User: A histidine sits in a loop between two strands of my target, the ribosome-associated translation inhibitor RaiA. How does this 89-residue minibinder meet it?

Target: MDVQITARHFKARPELVEFAEEAVGRLSNIYDGIVNAKIILEIEAHNEGKIAEIILLVYHDQLFAKESGDDFEKCISTCIDKLERQLQKYKEKHHNVRGAREPNEVVLPDEEEL

Starting binder: QRFLDRYQRRLSEDEFEEFLRWFFRRTYRPLKRFAEARGYGMFRGLDERNASFDRIYMLVLQLQREFGRAFERYFERYFERFLRERAAQ

Predicted complex (target, then binder):
Amino acid sequence: MDVQITARHFKARPELVEFAEEAVGRLSNIYDGIVNAKIILEIEAHNEGKIAEIILLVYHDQLFAKESGDDFEKCISTCIDKLERQLQKYKEKHHNVRGAREPNEVVLPDEEEL
Amino acid sequence: QRFLDRYQRRLSEDEFEEFLRWFFRRTYRPLKRFAEARGYGMFRGLDERNASFDRIYMLVLQLQREFGRAFERYFERYFERFLRERAAQ
Repeated sequence: MDVQITARHFKARPELVEFAEEAVGRLSNIYDGIVNAKIILEIEAHNEGKIAEIILLVYHDQLFAKESGDDFEKCISTCIDKLERQLQKYKEKHHNVRGAREPNEVVLPDEEEL
Repeated sequence: QRFLDRYQRRLSEDEFEEFLRWFFRRTYRPLKRFAEARGYGMFRGLDERNASFDRIYMLVLQLQREFGRAFERYFERYFERFLRERAAQ
């Protein structure tokens, strides 16, 4: 699983980065088909509220969680809880969808004309 | 990531975000229809007008992963068009 982390409007301490990456990394124990994860940590300018957002790429789909509060680690933990439930549902629904795809046989649609 | 890194190196951060948002607005409807007809869920919960940059970024990565070189060529055509339109300003 390739994990990306971005902190906006502040510099995240190494301990926070490690916590976030480790927490997201544990999601692989639920489902081993997570390709990418992006962790976005942000501080709101006007109230200094803390926001954690986590996006997971899985086969044919994306899973998403966002949480705000006064503590990044709590926000991240809540996002993980939400994603665990989504992964369980995804895993049960898509148990048999572990397939190869043919990259060059697809014709993608042109943009619509008005 | 390696797919989008070459575009990020050729543009400023602001220009890269502008390009991805421009691409998304032009291709959202046909790509969403295409994906949904095939049972794909990558557009679920993604609003055409209010999608965050990060959601668009991850969508483009997903599209490249799912559709490979076909998507890469498709995306490159839009990038060339974006550059032409900016040069014409």

Model: That is target His60, met by binder Tyr40, Gly41 and Glu66. The binder's third helix lies across the neighbouring strands, while its second and fourth hold the target's tail. All structures and binding effects here are computed, not measured.

User: Binder Tyr40 rests against that histidine. What does phenylalanine in place of Tyr40 do to binding?

Model: Predicted binding holds steady, so the starting design remains the running best. The ring still meets target His60, suggesting the hydroxyl adds little at this stage.

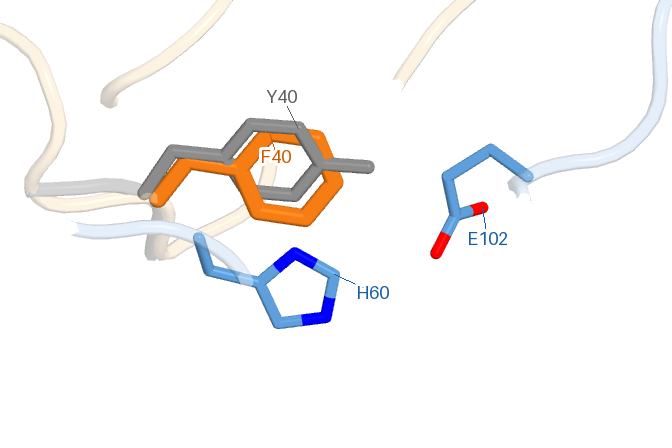
Phenylalanine in place of Tyr40, with the old side chain gray, the new one orange, and target His60 and Glu102 blue. These views use one predicted model apiece and draw its polar contacts as dashes; the text goes by what most predictions agree on, which may be fewer bonds.

User: Binder Arg26 and Arg33, in helix two, form salt bridges with target Glu111 and Glu112, while binder Phe53 grazes target Arg8. True or false: with isoleucine in place of Arg26, methionine in place of Arg33 and tyrosine in place of Phe53, it binds less tightly.

Model: True, as predicted. Ile26 touches target Glu111, Met33 has no lasting partner, and Tyr53 still grazes. Losing two bridges to the acidic tail may be the cost, though no mutation is isolated.

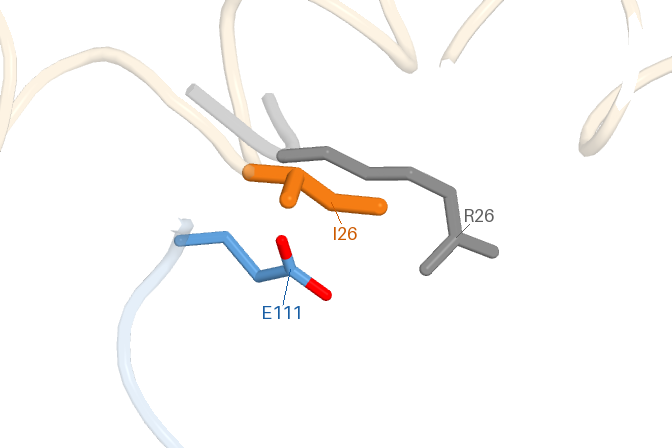
Isoleucine in place of Arg26, beside target Glu111.

User: Leu59, in binder helix three, brushes target Gln62. Does glutamine in place of Leu59 weaken binding?

Model: No, modelled binding looks unaffected, and the mutation is not kept. Gln59 hydrogen-bonds to target Gln62, but binder Met58 loses its backbone bond to that residue, perhaps an even trade.

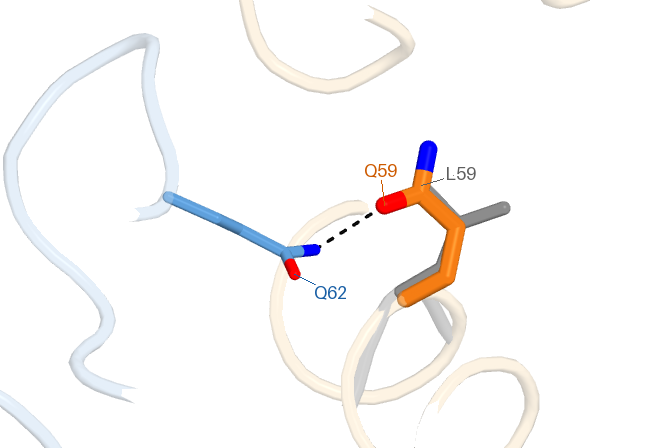
Glutamine in place of Leu59, beside target Gln62.

User: The binder's own Gln62 touches target Leu57 and hydrogen-bonds to target Val58's backbone, while its Gln1 has no regular partner. How would it fare with valine in place of Gln62 and arginine in place of Gln1?

Model: It is predicted to fare far worse than the running best, with no reliable placement on the target. Valine's side chain cannot make that hydrogen bond, a plausible cause, although two mutations arrive together.

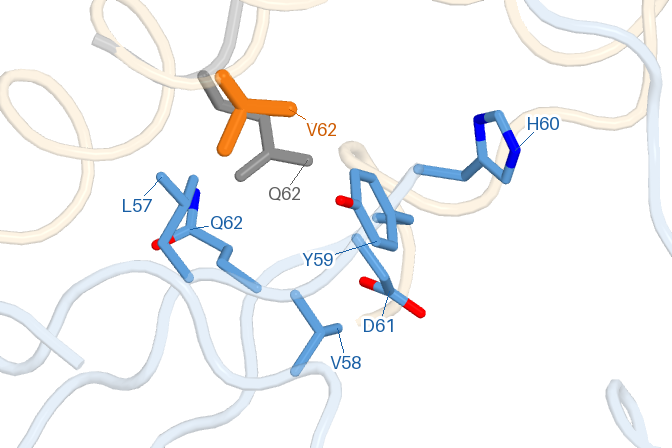
Valine in place of binder Gln62, near target Leu57 and Val58.

User: Binder Met58 nestles among target Asn36, Lys38, Ile55 and Leu57. Binder Phe67 meets target Val106 and Leu108, and binder Arg29 is unengaged. How do aspartate in place of Met58, methionine in place of Phe67 and phenylalanine in place of Arg29 change affinity?

Model: They lower predicted affinity sharply, and no convincing complex emerges. Burying aspartate's charge against hydrophobic side chains could be costly, but the other mutations may contribute.

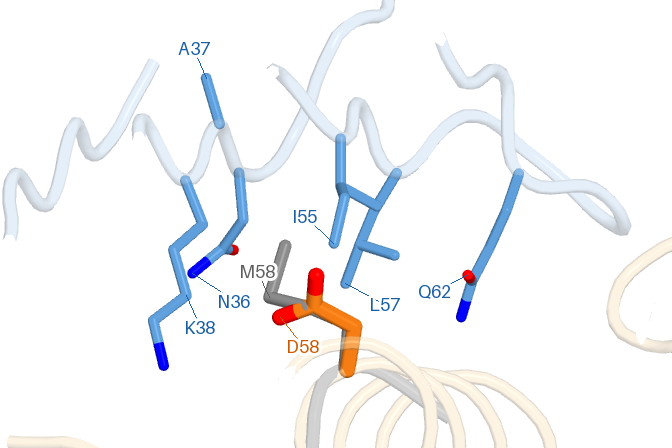
Aspartate in place of Met58, laid onto the earlier design's pose near target Asn36, Lys38, Ile55 and Leu57.

User: In that same patch, what does leucine in place of Met58 do alone?

Model: It greatly weakens predicted binding, again leaving the docking uncertain. Hydrophobicity alone seems insufficient: both replacements are shorter and branched, so the patch may need methionine's flexible reach.

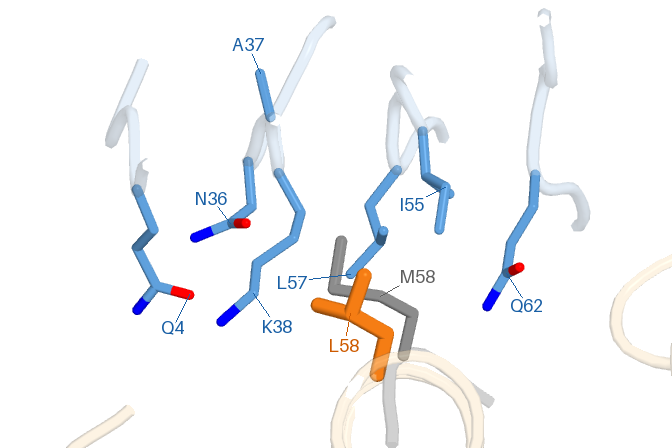
Leucine in place of Met58, near target Asn36, Lys38, Ile55 and Leu57.

User: Return to binder Gln62, with its bond to target Val58. True or false: leucine in place of Gln62 loosens binding.

Model: True, and the predicted loss is large, with no trustworthy arrangement to inspect. Both valine and leucine lack glutamine's amide, which points to the hydrogen bond as important.

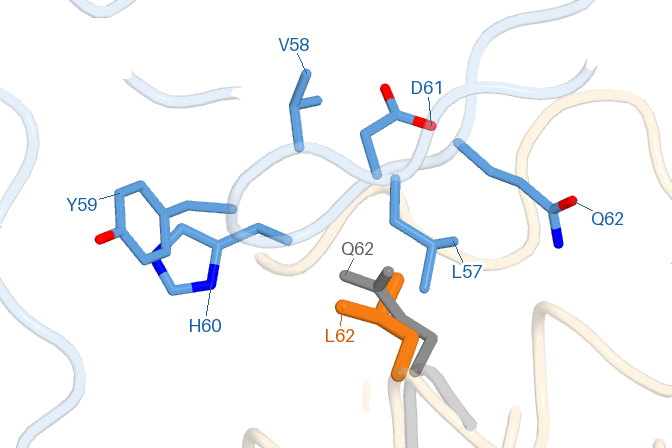
Leucine in place of binder Gln62, near target Leu57 and Val58.

User: Gly45, in a binder loop, makes no lasting contact. Does isoleucine in place of Gly45 weaken binding?

Model: No, it strengthens predicted binding and enters the running best. Ile45 lies against target Gln62 and Phe64, probably covering surface that glycine leaves bare. Binder Arg55 also gains a salt bridge to target Glu53.

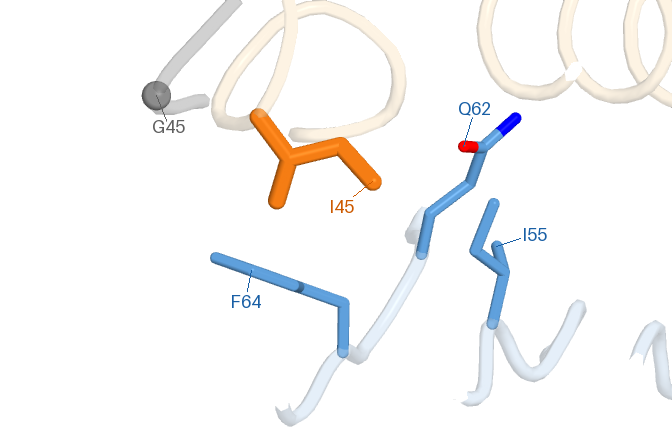
Isoleucine in place of Gly45, with target Ile55, Gln62 and Phe64.

User: In helix three, binder Tyr57 hydrogen-bonds to target Gln4, and binder Glu66 to target His60. How would glutamate in place of Tyr57 and isoleucine in place of Glu66 fare?

Model: Worse than the running best, by prediction. Glu57 pairs with target Lys38, while Ile66 touches target Tyr59 and bonds backbone to backbone with target Glu102. These gains apparently fail to repay the lost hydrogen bonds, including one from binder Met42 to target His60.

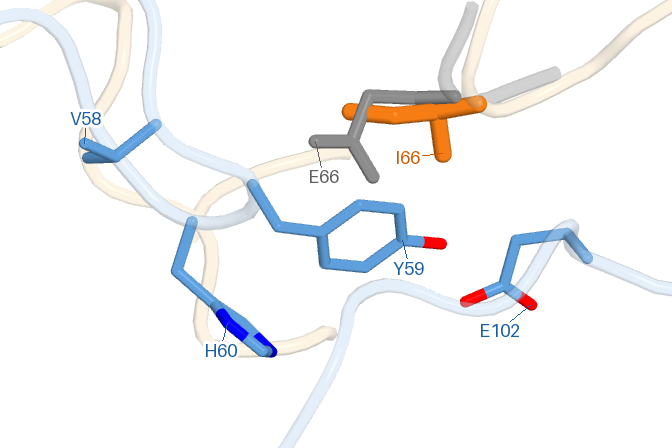
Isoleucine in place of Glu66, near target Tyr59, His60 and Glu102.

User: Binder Met42 and Glu66 both touch and hydrogen-bond to target His60. How do phenylalanine in place of Met42 and asparagine in place of Glu66 change affinity?

Model: They raise computed affinity, and both carry forward. Phe42 leans on the histidine, Asn66 bonds to the backbones of target Tyr59 and Glu102, and binder Tyr40 also engages that tyrosine. The target loop may be better enclosed, but neither mutation earns sole credit.

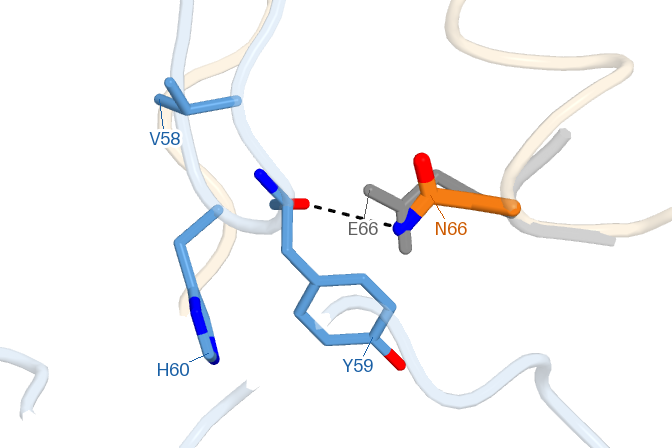
Asparagine in place of Glu66, with target Val58, Tyr59 and His60.

User: Tyr78, in binder helix four, hydrogen-bonds to target Glu111's backbone. What does phenylalanine in place of Tyr78 do?

Model: Nothing notable to predicted binding, so tyrosine stays. The ring rests on target Glu111 without the bond, which therefore seems dispensable.

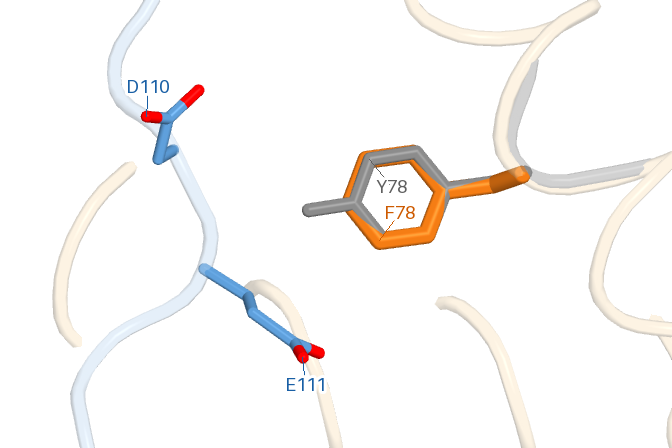
Phenylalanine in place of Tyr78, beside target Asp110 and Glu111.

User: Binder Leu61 skims target Gln4, Asn36 and Leu57. True or false: glutamine in place of Leu61 makes binding less tight.

Model: False; computed binding is roughly equal, and leucine stays. Glutamine skims the same residues, suggesting this helix-three position is peripheral.

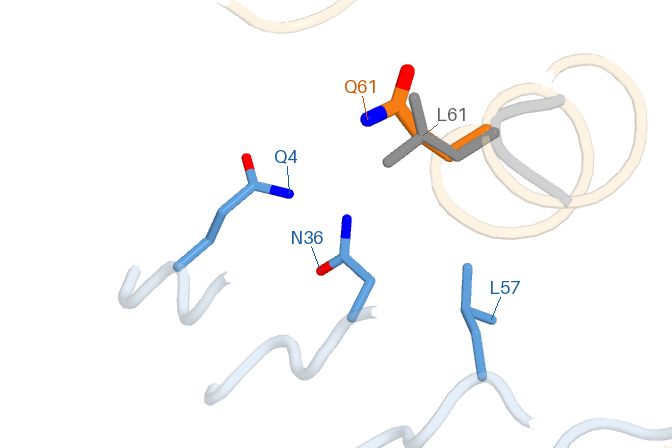
Glutamine in place of Leu61, near target Gln4, Asn36 and Leu57.

User: A turn along, binder Arg65 touches target Val35 and makes a backbone hydrogen bond with target Arg101. Does methionine in place of Arg65 weaken binding?

Model: No, predicted binding strengthens, and this step updates the running best. Met65 contacts target Val35 and Tyr59, a patch that probably prefers an uncharged, hydrophobic chain. Elsewhere, binder Arg2 gains a salt bridge to target Asp2.

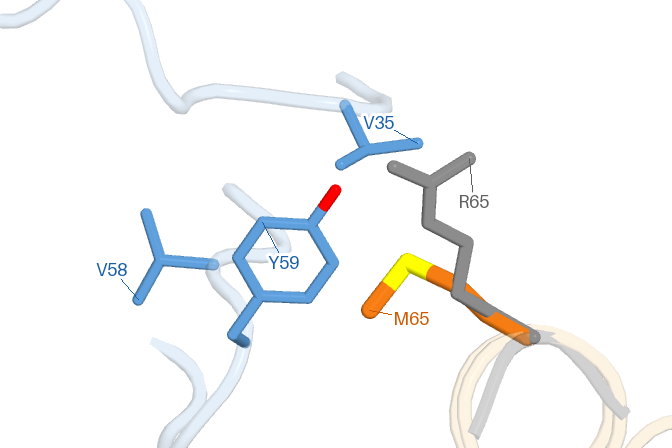
Methionine in place of Arg65, with target Val35, Val58 and Tyr59.

User: Binder Tyr57 now lies against target Gln4 and Lys38, hydrogen-bonding to the former. How would glutamate in place of Tyr57 fare alone?

Model: It is expected to fare worse. The salt bridge to target Lys38 appears again, but seemingly cannot replace the ring's packing and hydrogen bond. This may partly explain the earlier paired loss.

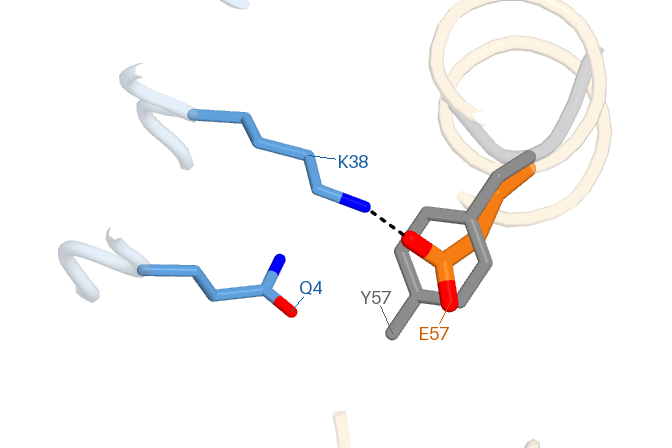
Glutamate in place of Tyr57, with target Gln4 and Lys38.

User: Binder Phe34 covers target Val106, Leu108 and Pro109. Binder Gly41 shares a backbone bond with target His60, and binder Glu48 is unengaged. How do leucine in place of Phe34, proline in place of Gly41 and arginine in place of Glu48 change affinity?

Model: They raise predicted affinity, and all three are kept. Leu34 only brushes the tail, Arg48 finds no steady partner, and Pro41 and Phe42 meet target Asp61. Binder Arg38 also pairs with target Glu102. Proline may stiffen the loop, but its share is unknown.

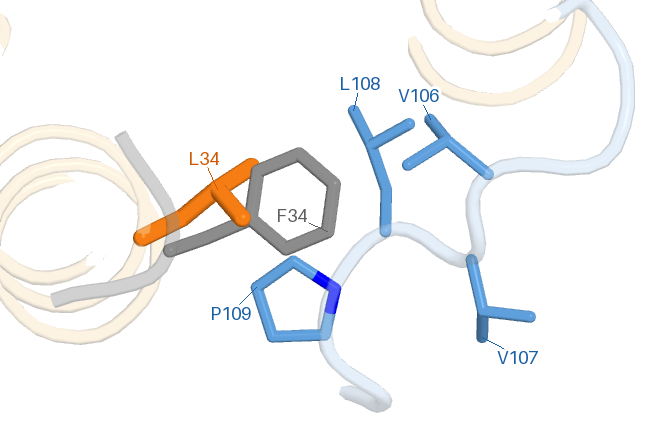
Leucine in place of Phe34, near target Val106, Leu108 and Pro109.

User: Binder Phe42 now sits against target His60 and Asp61. What does lysine in place of Phe42 do?

Model: It weakens modelled binding greatly. Lysine scarcely reaches either residue, despite the aspartate's opposite charge, and binder Pro41 loses its contact too. Methionine and phenylalanine both pack here, so nonpolar bulk probably matters.

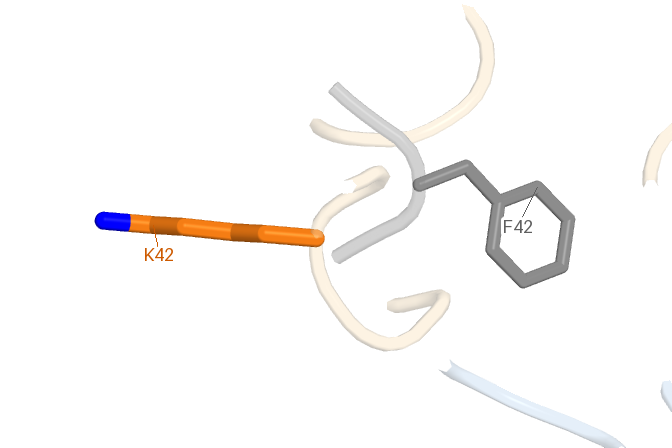
Lysine in place of Phe42, with the old binder laid onto the new pose and no target residue close enough to draw.

User: Binder Arg26 no longer holds a steady contact. True or false: threonine in place of Arg26 loosens binding.

Model: False; predicted binding is about equal, and arginine stays. Thr26 touches target Glu111 and other tail contacts appear, so the contacts don't explain the lack of gain.

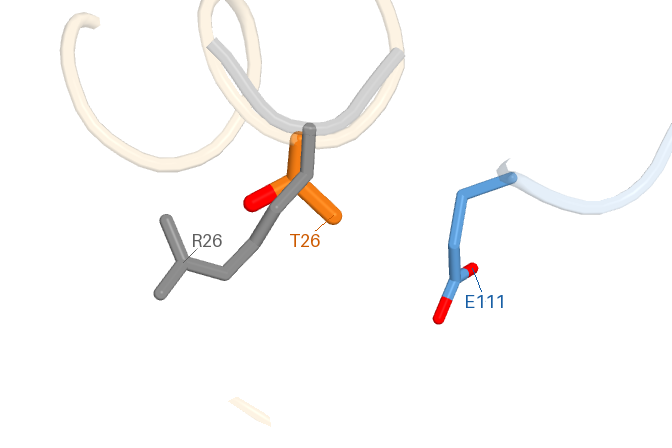
Threonine in place of Arg26, beside target Glu111.

User: Binder Arg2 pairs with target Asp2 and hydrogen-bonds to target Gln4, while binder Arg81 pairs with target Glu111. Do glutamate in place of Arg2 and glutamate in place of Arg81 weaken binding?

Model: Yes, the computed loss is large. Glu2 disengages, and Glu81 faces the like charge of target Glu111. Turning attraction into repulsion is the likely cause, though the two effects cannot be separated.

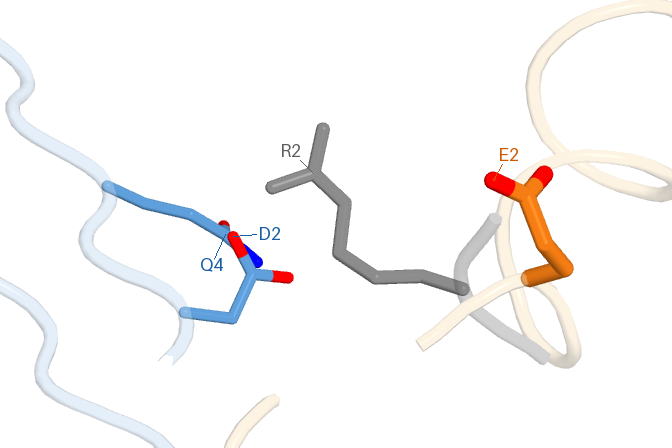
Glutamate in place of Arg2, near target Asp2 and Gln4.

User: Which design comes out best overall?

Model: The one carrying Leu34, Pro41, Phe42, Ile45, Arg48, Met65 and Asn66. It is predicted to bind far better than the start, with a confidently modelled interface.

Final binder: QRFLDRYQRRLSEDEFEEFLRWFFRRTYRPLKRLAEARGYPFFRILDRRNASFDRIYMLVLQLQMNFGRAFERYFERYFERFLRERAAQ

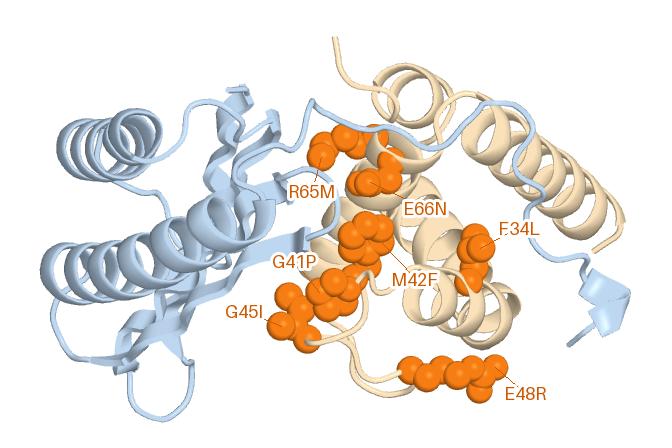
The whole final complex, with the target pale blue, the binder pale orange and side chains that differ from the start as orange spheres.

User: What does this target want from a binder?

Model: The predictions favor a third helix offering flexible Met58 to the target's strands, the amide of Gln62 to target Val58's backbone, aromatic Tyr57 to target Gln4, and hydrophobic Met65 to target Val35 and Tyr59. In the binder's loop, they favor nonpolar bulk: Phe42 against target His60, and Ile45 against target Phe64.

Around the edge, they appear to favor binder Arg2 and Arg81 opposite target acids, though that evidence, like the support for Pro41 and Asn66, comes from combined mutations. Binder positions 26, 40, 59, 61 and 78 tolerate the single replacements tried.

They disfavor shorter, branched chains at binder position 58, nonpolar ones at 62, glutamate at 57, lysine at 42, and acids facing the target's acids. A new salt bridge need not repay lost packing and hydrogen bonding.